The binder covered the exposed edge of a β-strand, along with nearby loops and a stretch of helix, on an acyl-CoA thioesterase from Myxococcota. The target sequence may represent one domain of that enzyme.

Target: MGVVYYANYLRYFEGARAAYWRGLGRSYQDLVAWGVALPVVEAHCHYRRSAYYEDLLGIDVWVSELRGASLRFSYRVVRGDELIADGTTRHAVVGPDGRPRALPPQLRDAIPPVHRP

Starting binder, a 74-residue miniprotein: DKVDFDNDVTTLFLPNGYSLNKAIVTYDDPKYQKAAKAHFDQIIKEVKKAGGEVLSVNIDDEKGVYILEFKQAN

In silico complex, binder last:
């Protein structure tokens, strides 16, 4: 095996977002019911240490910024207590037609005040 | 026409169904430069393969920062 391939962190972030919503008692089906999607428009991956395929990695995820029509997730990738990588994704709020929308109250109310998990 | 709820919505979307996107790869220690650069180069390749248009590439090996700006159809 080898060092975890660079694309894996962005895929790990995607999985972490799904788990974030589940942790709030929500799912992507709820977002659809609210008439919104959250495409990624900006991504940042910061390499701190090497990781290997066999490593057991944990991902901490939280909303670090909430605006009128966008939000930002932040991530920490850890091996035990060791920080391996971190990053952010910025998401636009869009409707079913792909056009930008204001952040609906249902989405705003589902997101707790900014804090680290 | 465009939806303008605040400035960040305007900066995220372009007319004609395109969005303005950014990808950033950084590293702390020079020993990770190879992995970070490989990741960055692959992102560029994937953007072009998907029909996106690269607008700018900024490579700063001294600071360990690689920035890609591109537009992509929604």

Every structure and binding effect described here was computed, and none was measured.

The binder's second strand paired with target residues V41 to Y47. Its first helix and strand rested against the target loops around A69 and P100, and its second helix lay over target L10 and Y47. Each mutant carried one swap in the binder and was compared with the template, meaning the best design up to that point.

K22L replaced a second-strand lysine that made backbone hydrogen bonds with target V41 and A43 and leaned on target E42. Bottom line on K22L: much poorer predicted binding. The mutant had no reliable placement on the target. Leucine can make the same backbone bonds, so the likely loss was a positive side chain beside an acidic one.

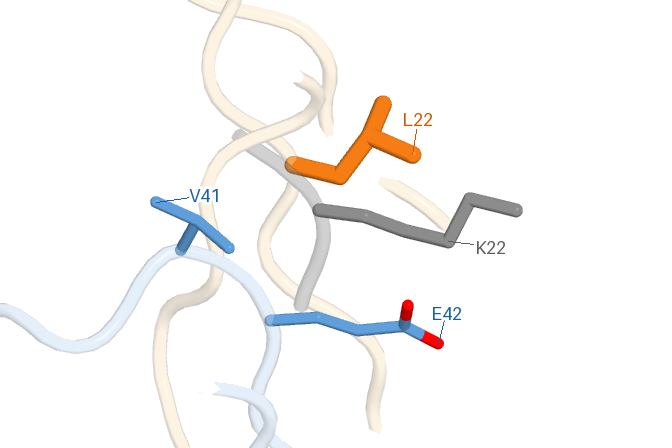
K22L laid onto the template's pose near target V41 and E42, with the old side chain gray, the new one orange and target residues blue. These views use one predicted model apiece and draw its polar contacts as dashes; the text goes by what most predictions agree on, which may be fewer bonds.

V3S changed a first-helix valine with no consistent target contact. Against the target, the S3 form was predicted to perform worse than the template. Its position was uncertain, and the contacts offered no explanation.

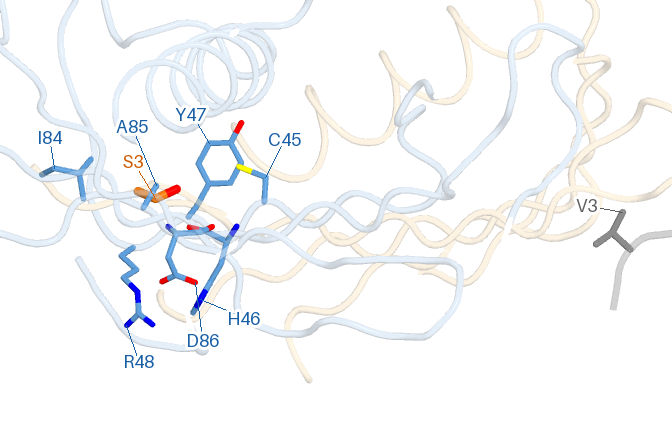
V3S laid onto the template's pose, with target C45 to R48 and I84 to D86.

D6K reversed the charge of a first-helix aspartate that only grazed target G68 and A69. For D6K, predicted binding was much lower. No dependable pose emerged, a larger effect than such light contact could explain.

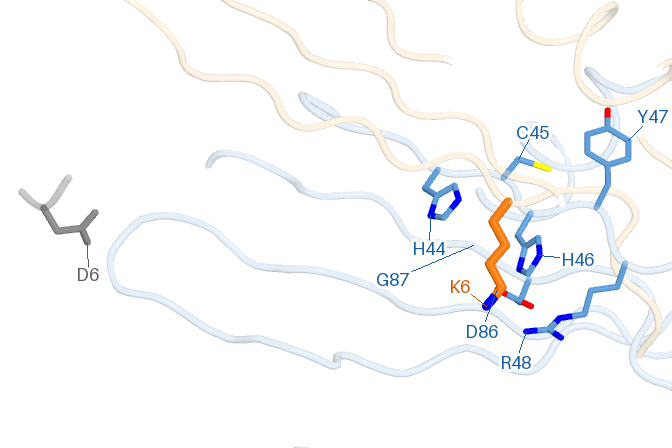
D6K laid onto the template's pose, with target H44 to R48, D86 and G87.

D6N gave the same aspartate, at the fringe of target G68 and A69, a neutral amide. Bottom line on D6N: far poorer computed binding. The complex was again ill-defined. Asparagine is nearly the same shape, which suggested that the negative charge mattered.

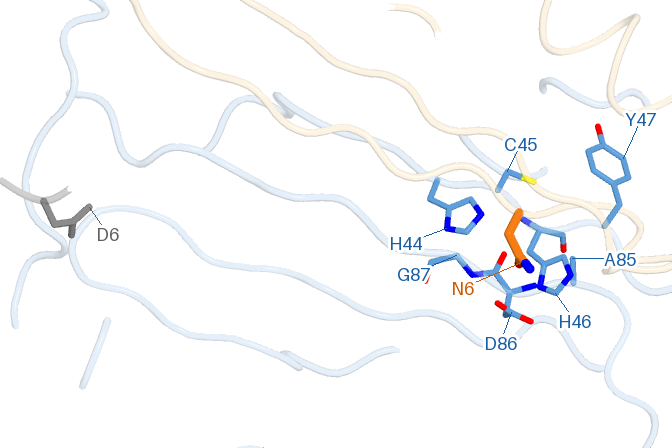
D6N laid onto the template's pose, with target H44 to Y47 and A85 to G87.

I24R altered a second-strand isoleucine that lay against target H44 and bonded through its backbone to target A43 and C45. The R24 form was predicted to perform worse than the template. It found no clear binding position. Branched isoleucine favors strands, and a flexible, charged arginine may have supported the pairing less well.

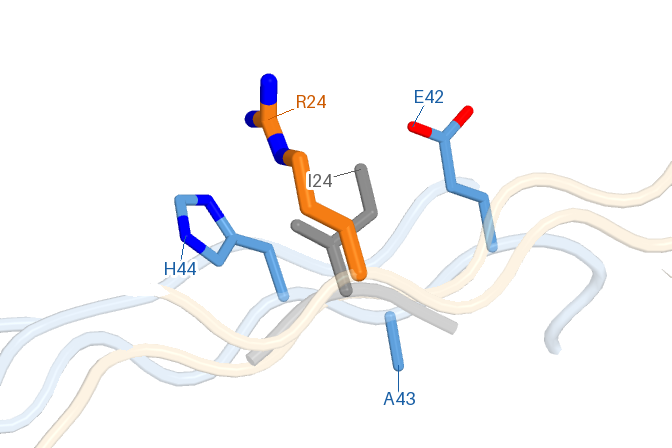
I24R laid onto the template's pose, with target E42, A43 and H44.

T26L replaced a threonine that touched and hydrogen-bonded to target H44, while its backbone paired with target C45 and Y47. For T26L, predicted binding was lower. The pose could not be trusted. Leucine has no side-chain oxygen, so losing the bond to the histidine was a plausible cause.

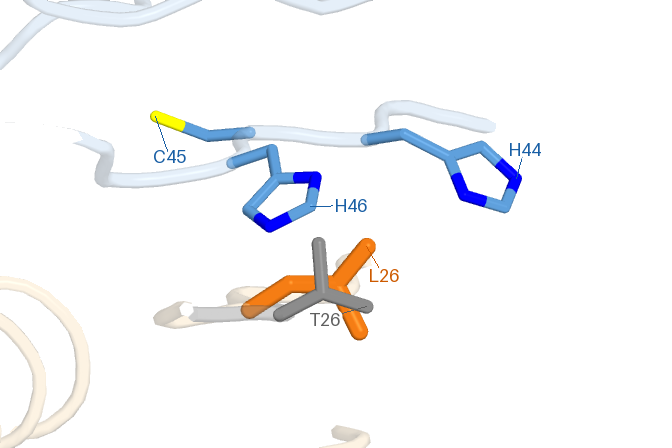
T26L with target H44, C45 and H46.

D6I put a branched hydrocarbon in place of the aspartate skimming target G68 and A69. Bottom line on D6I: poorer predicted binding. The drop was smaller than with lysine or asparagine, but the placement was still unreliable. All three removed an acid, which perhaps stabilized the binder's own helix or suited the arginine-rich target surface nearby.

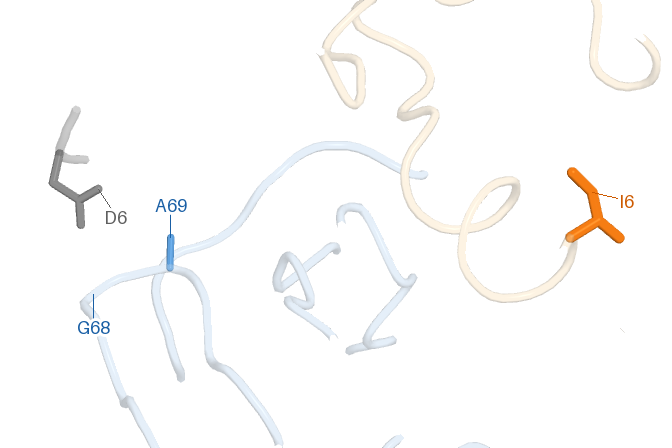
D6I laid onto the template's pose, with target G68 and A69.

D28M changed a loop aspartate that formed a salt bridge with target R48, a hydrogen bond with target H46 and a backbone bond with target Y47. Against the target, the M28 form performed far worse than the template in the prediction. No convincing complex formed, probably because methionine could replace neither polar side-chain interaction.

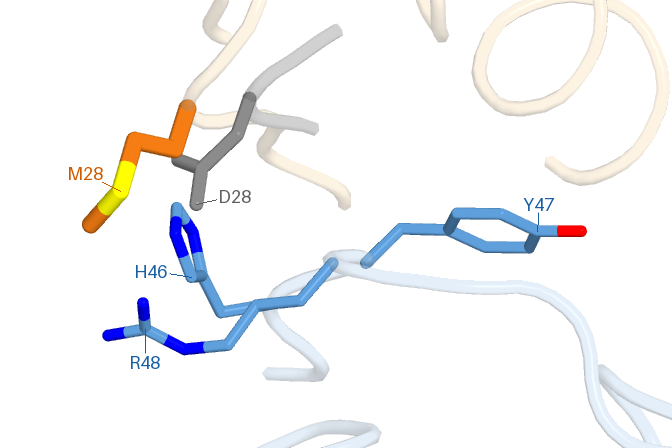
D28M with target H46, Y47 and R48.

V25A trimmed a second-strand valine that rested on target Y47. For V25A, computed binding was much lower. The binder's position became uncertain. Alanine covers less of an aromatic ring and favors strands less than valine, and either could have contributed.

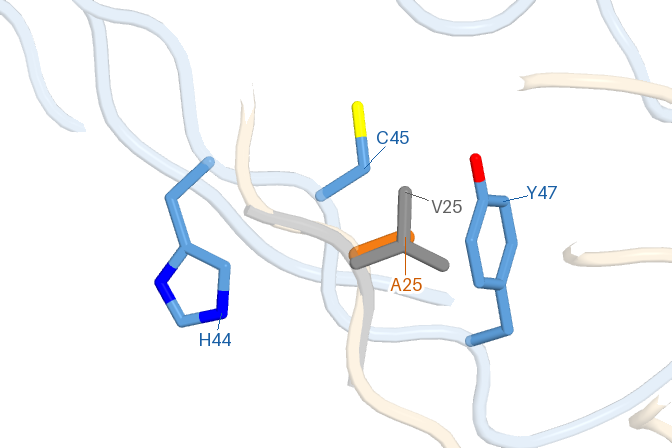
V25A with target H44, C45 and Y47.

D8Y put an aromatic ring in place of a first-helix aspartate that touched target R67 and hydrogen-bonded to target S70. Bottom line on D8Y: much poorer predicted binding. The mutant lacked a credible pose. Tyrosine was probably a poor substitute for a compact, charged hydrogen-bond acceptor.

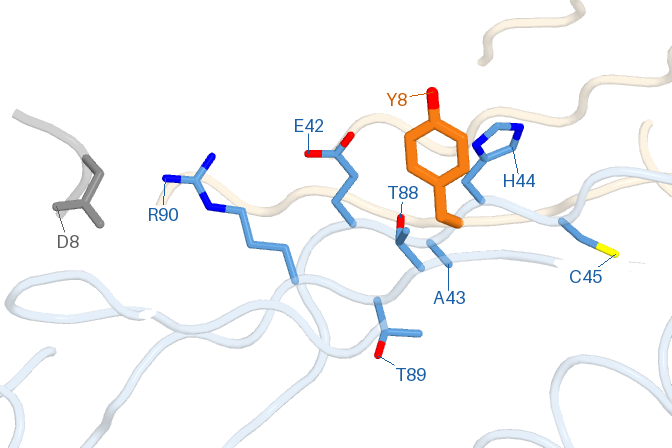
D8Y laid onto the template's pose, with target E42 to C45 and T88 to R90.

D8E lengthened that aspartate, the partner of target R67 and S70, by one carbon. The E8 form was predicted to perform far worse than the template. It too had no settled placement. Since the charge was unchanged, the site seemed to require aspartate's exact reach.

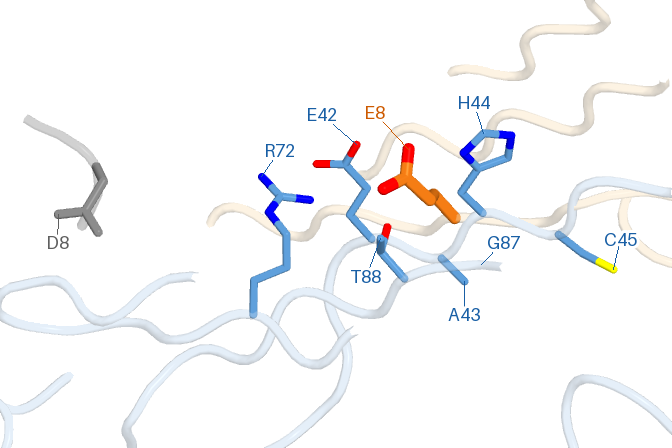
D8E laid onto the template's pose, with target E42 to C45, R72, G87 and T88.

T26E put an acid in place of the threonine that bonded to target H44 and paired with target C45 and Y47. For T26E, predicted binding was much higher, and this mutant became the template. Glutamate kept those hydrogen bonds, and its packing moved from target H44 to H46. Its length apparently let it engage both histidines.

Contacts elsewhere also changed, so the gain may not have been purely local. Binder F13 and N21 met target V41, and binder V9 moved from target P100 to A92. Binder L12 left target R90, and binder H39 left target Y6.

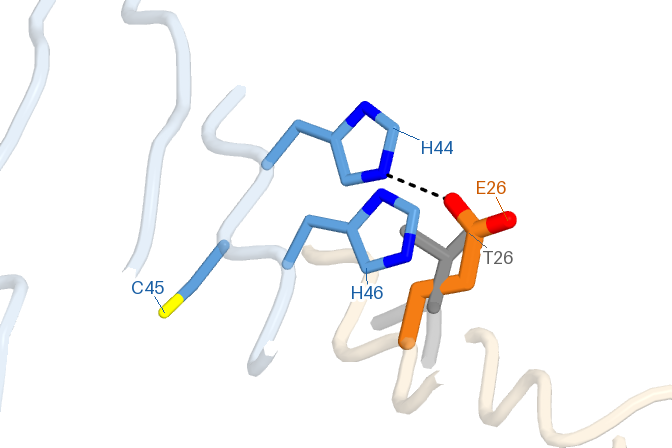
T26E with target H44, C45 and H46.

L14V shortened a first-strand leucine that just brushed target R99. Bottom line on L14V: far poorer predicted binding than the T26E template. Valine made no lasting target contact. Binder V9 regained target P100, while binder N74 lost a hydrogen bond to the backbone of target G98. These small changes did not readily explain so large a drop.

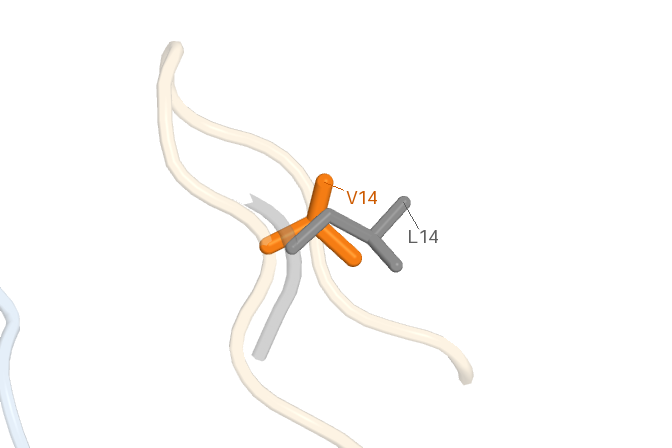
L14V, with no target residue close enough to be drawn.

E46R reversed the charge of a second-helix glutamate that had no persistent target contact. Against the target, the R46 form was predicted to perform far worse than the template. The arginine came just within reach of target R11, so repulsion was a likely factor. Binder V9 also traded target S70 and A92 for P100, binder F13 left target V41, and binder V3 met target G68.

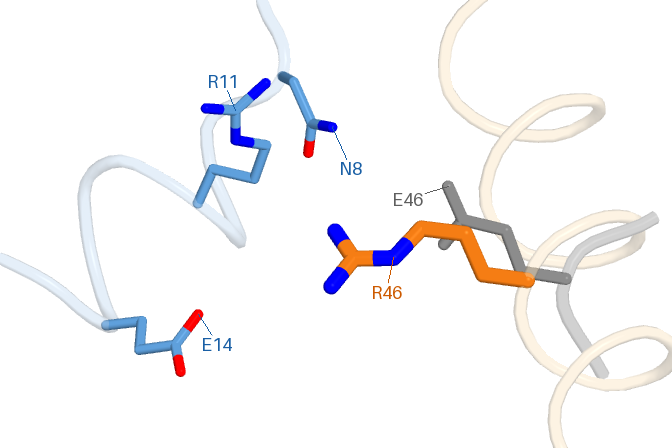
E46R with target N8, R11 and E14.

D28N neutralized the loop aspartate that engaged target H46 and Y47 and formed a salt bridge with target R48. For D28N, computed binding was much lower. No reliable pose remained. Asparagine keeps the size and can still hydrogen-bond, so this result and D28M together pointed to the charge pairing with target R48.

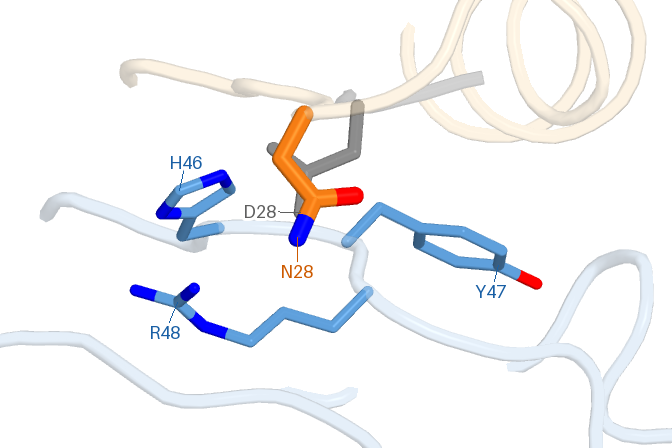
D28N with target H46, Y47 and R48.

Y32L replaced a second-helix tyrosine that lay across target R48, R49 and S50 and hydrogen-bonded to the S50 backbone. Bottom line on Y32L: improved predicted binding, so it joined T26E in the template. Leucine gave up the hydrogen bond but kept the packing and added target Y47. A smaller nonpolar side chain may have let the helix sit more snugly.

Farther away, binder D8 gained a bond to the backbone of target S70, and binder L12 returned to target R90. Binder V9 exchanged target S70 and A92 for P100, and binder F13 left target V41.

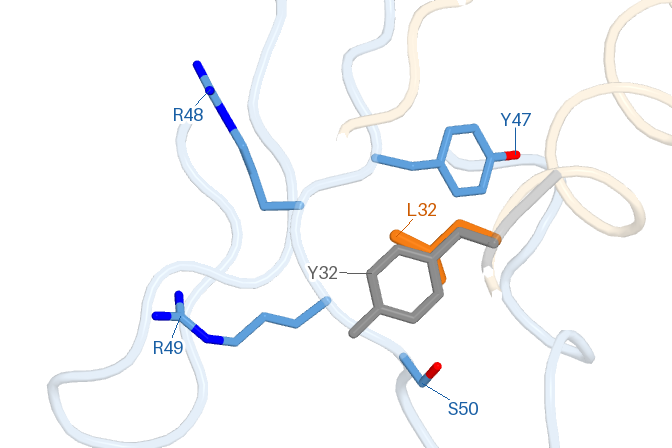
Y32L with target Y47, R48, R49 and S50.

E26L replaced the glutamate that hydrogen-bonded to target H44 and rested on target H46. The L26 form was predicted to perform far worse than the template. Leucine preserved the backbone pairing and the H46 packing, and only the bond to H44 disappeared. Like T26L, this suggested that the position needed a polar partner for that histidine.

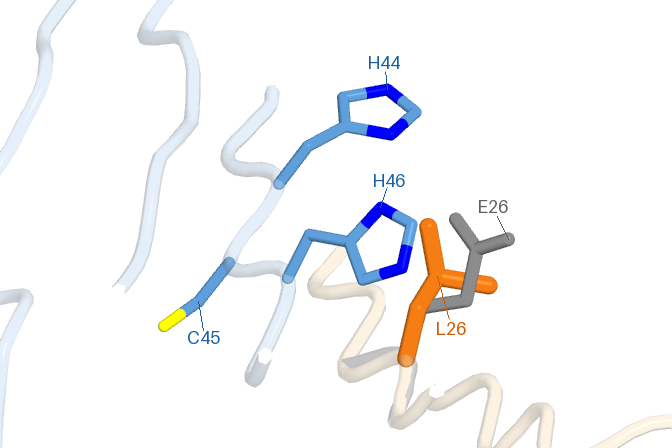
E26L with target H44, C45 and H46.

D8M changed an aspartate that by now formed a salt bridge with target R67 and hydrogen bonds with target S70 and the A69 and S70 backbone. For D8M, predicted binding was much lower. Methionine held no regular target contact, the binder shifted, and binder F5 lost target G68, P100 and R101. Taken with D8Y and D8E, this implied that a short acid anchored the first helix.

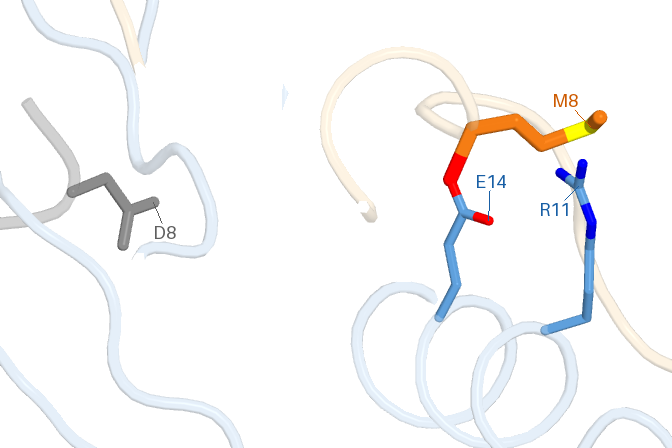
D8M with the old binder laid onto the new pose, showing target R11 and E14.

The best design overall was T26E+Y32L, with a confidently modelled interface and far better predicted binding than the start.

Final binder: DKVDFDNDVTTLFLPNGYSLNKAIVEYDDPKLQKAAKAHFDQIIKEVKKAGGEVLSVNIDDEKGVYILEFKQAN

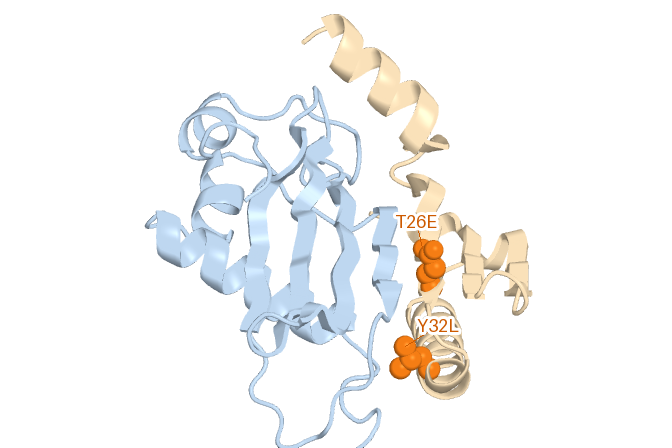
The final complex, with the target pale blue, the binder pale orange and the side chains that differ from the start as orange spheres.

For this target, the predictions favored a strand paired with its V41 to Y47 edge, flanked by well-placed acids. On the binder, that meant glutamate at 26 for target H44 and H46, aspartate at 28 for target R48, and aspartate at 8 for target R67 and S70. They also favored keeping binder K22, the branched I24 and V25, and E46, which formed a salt bridge with target R11 in the final model. Leucine suited position 32 better than tyrosine. Binder F5, V9, L12 and F13 supplied nonpolar packing around target V41, A92 and P100, and binder H39 bonded to target N8 and Y47, though none of these was varied.

The predictions argued against removing the binder's interface acids, lengthening D8, or placing a positive charge near target R11. They also disfavored the swaps tried at binder V3, D6 and L14, so having little contact with the target did not make a position safe to change.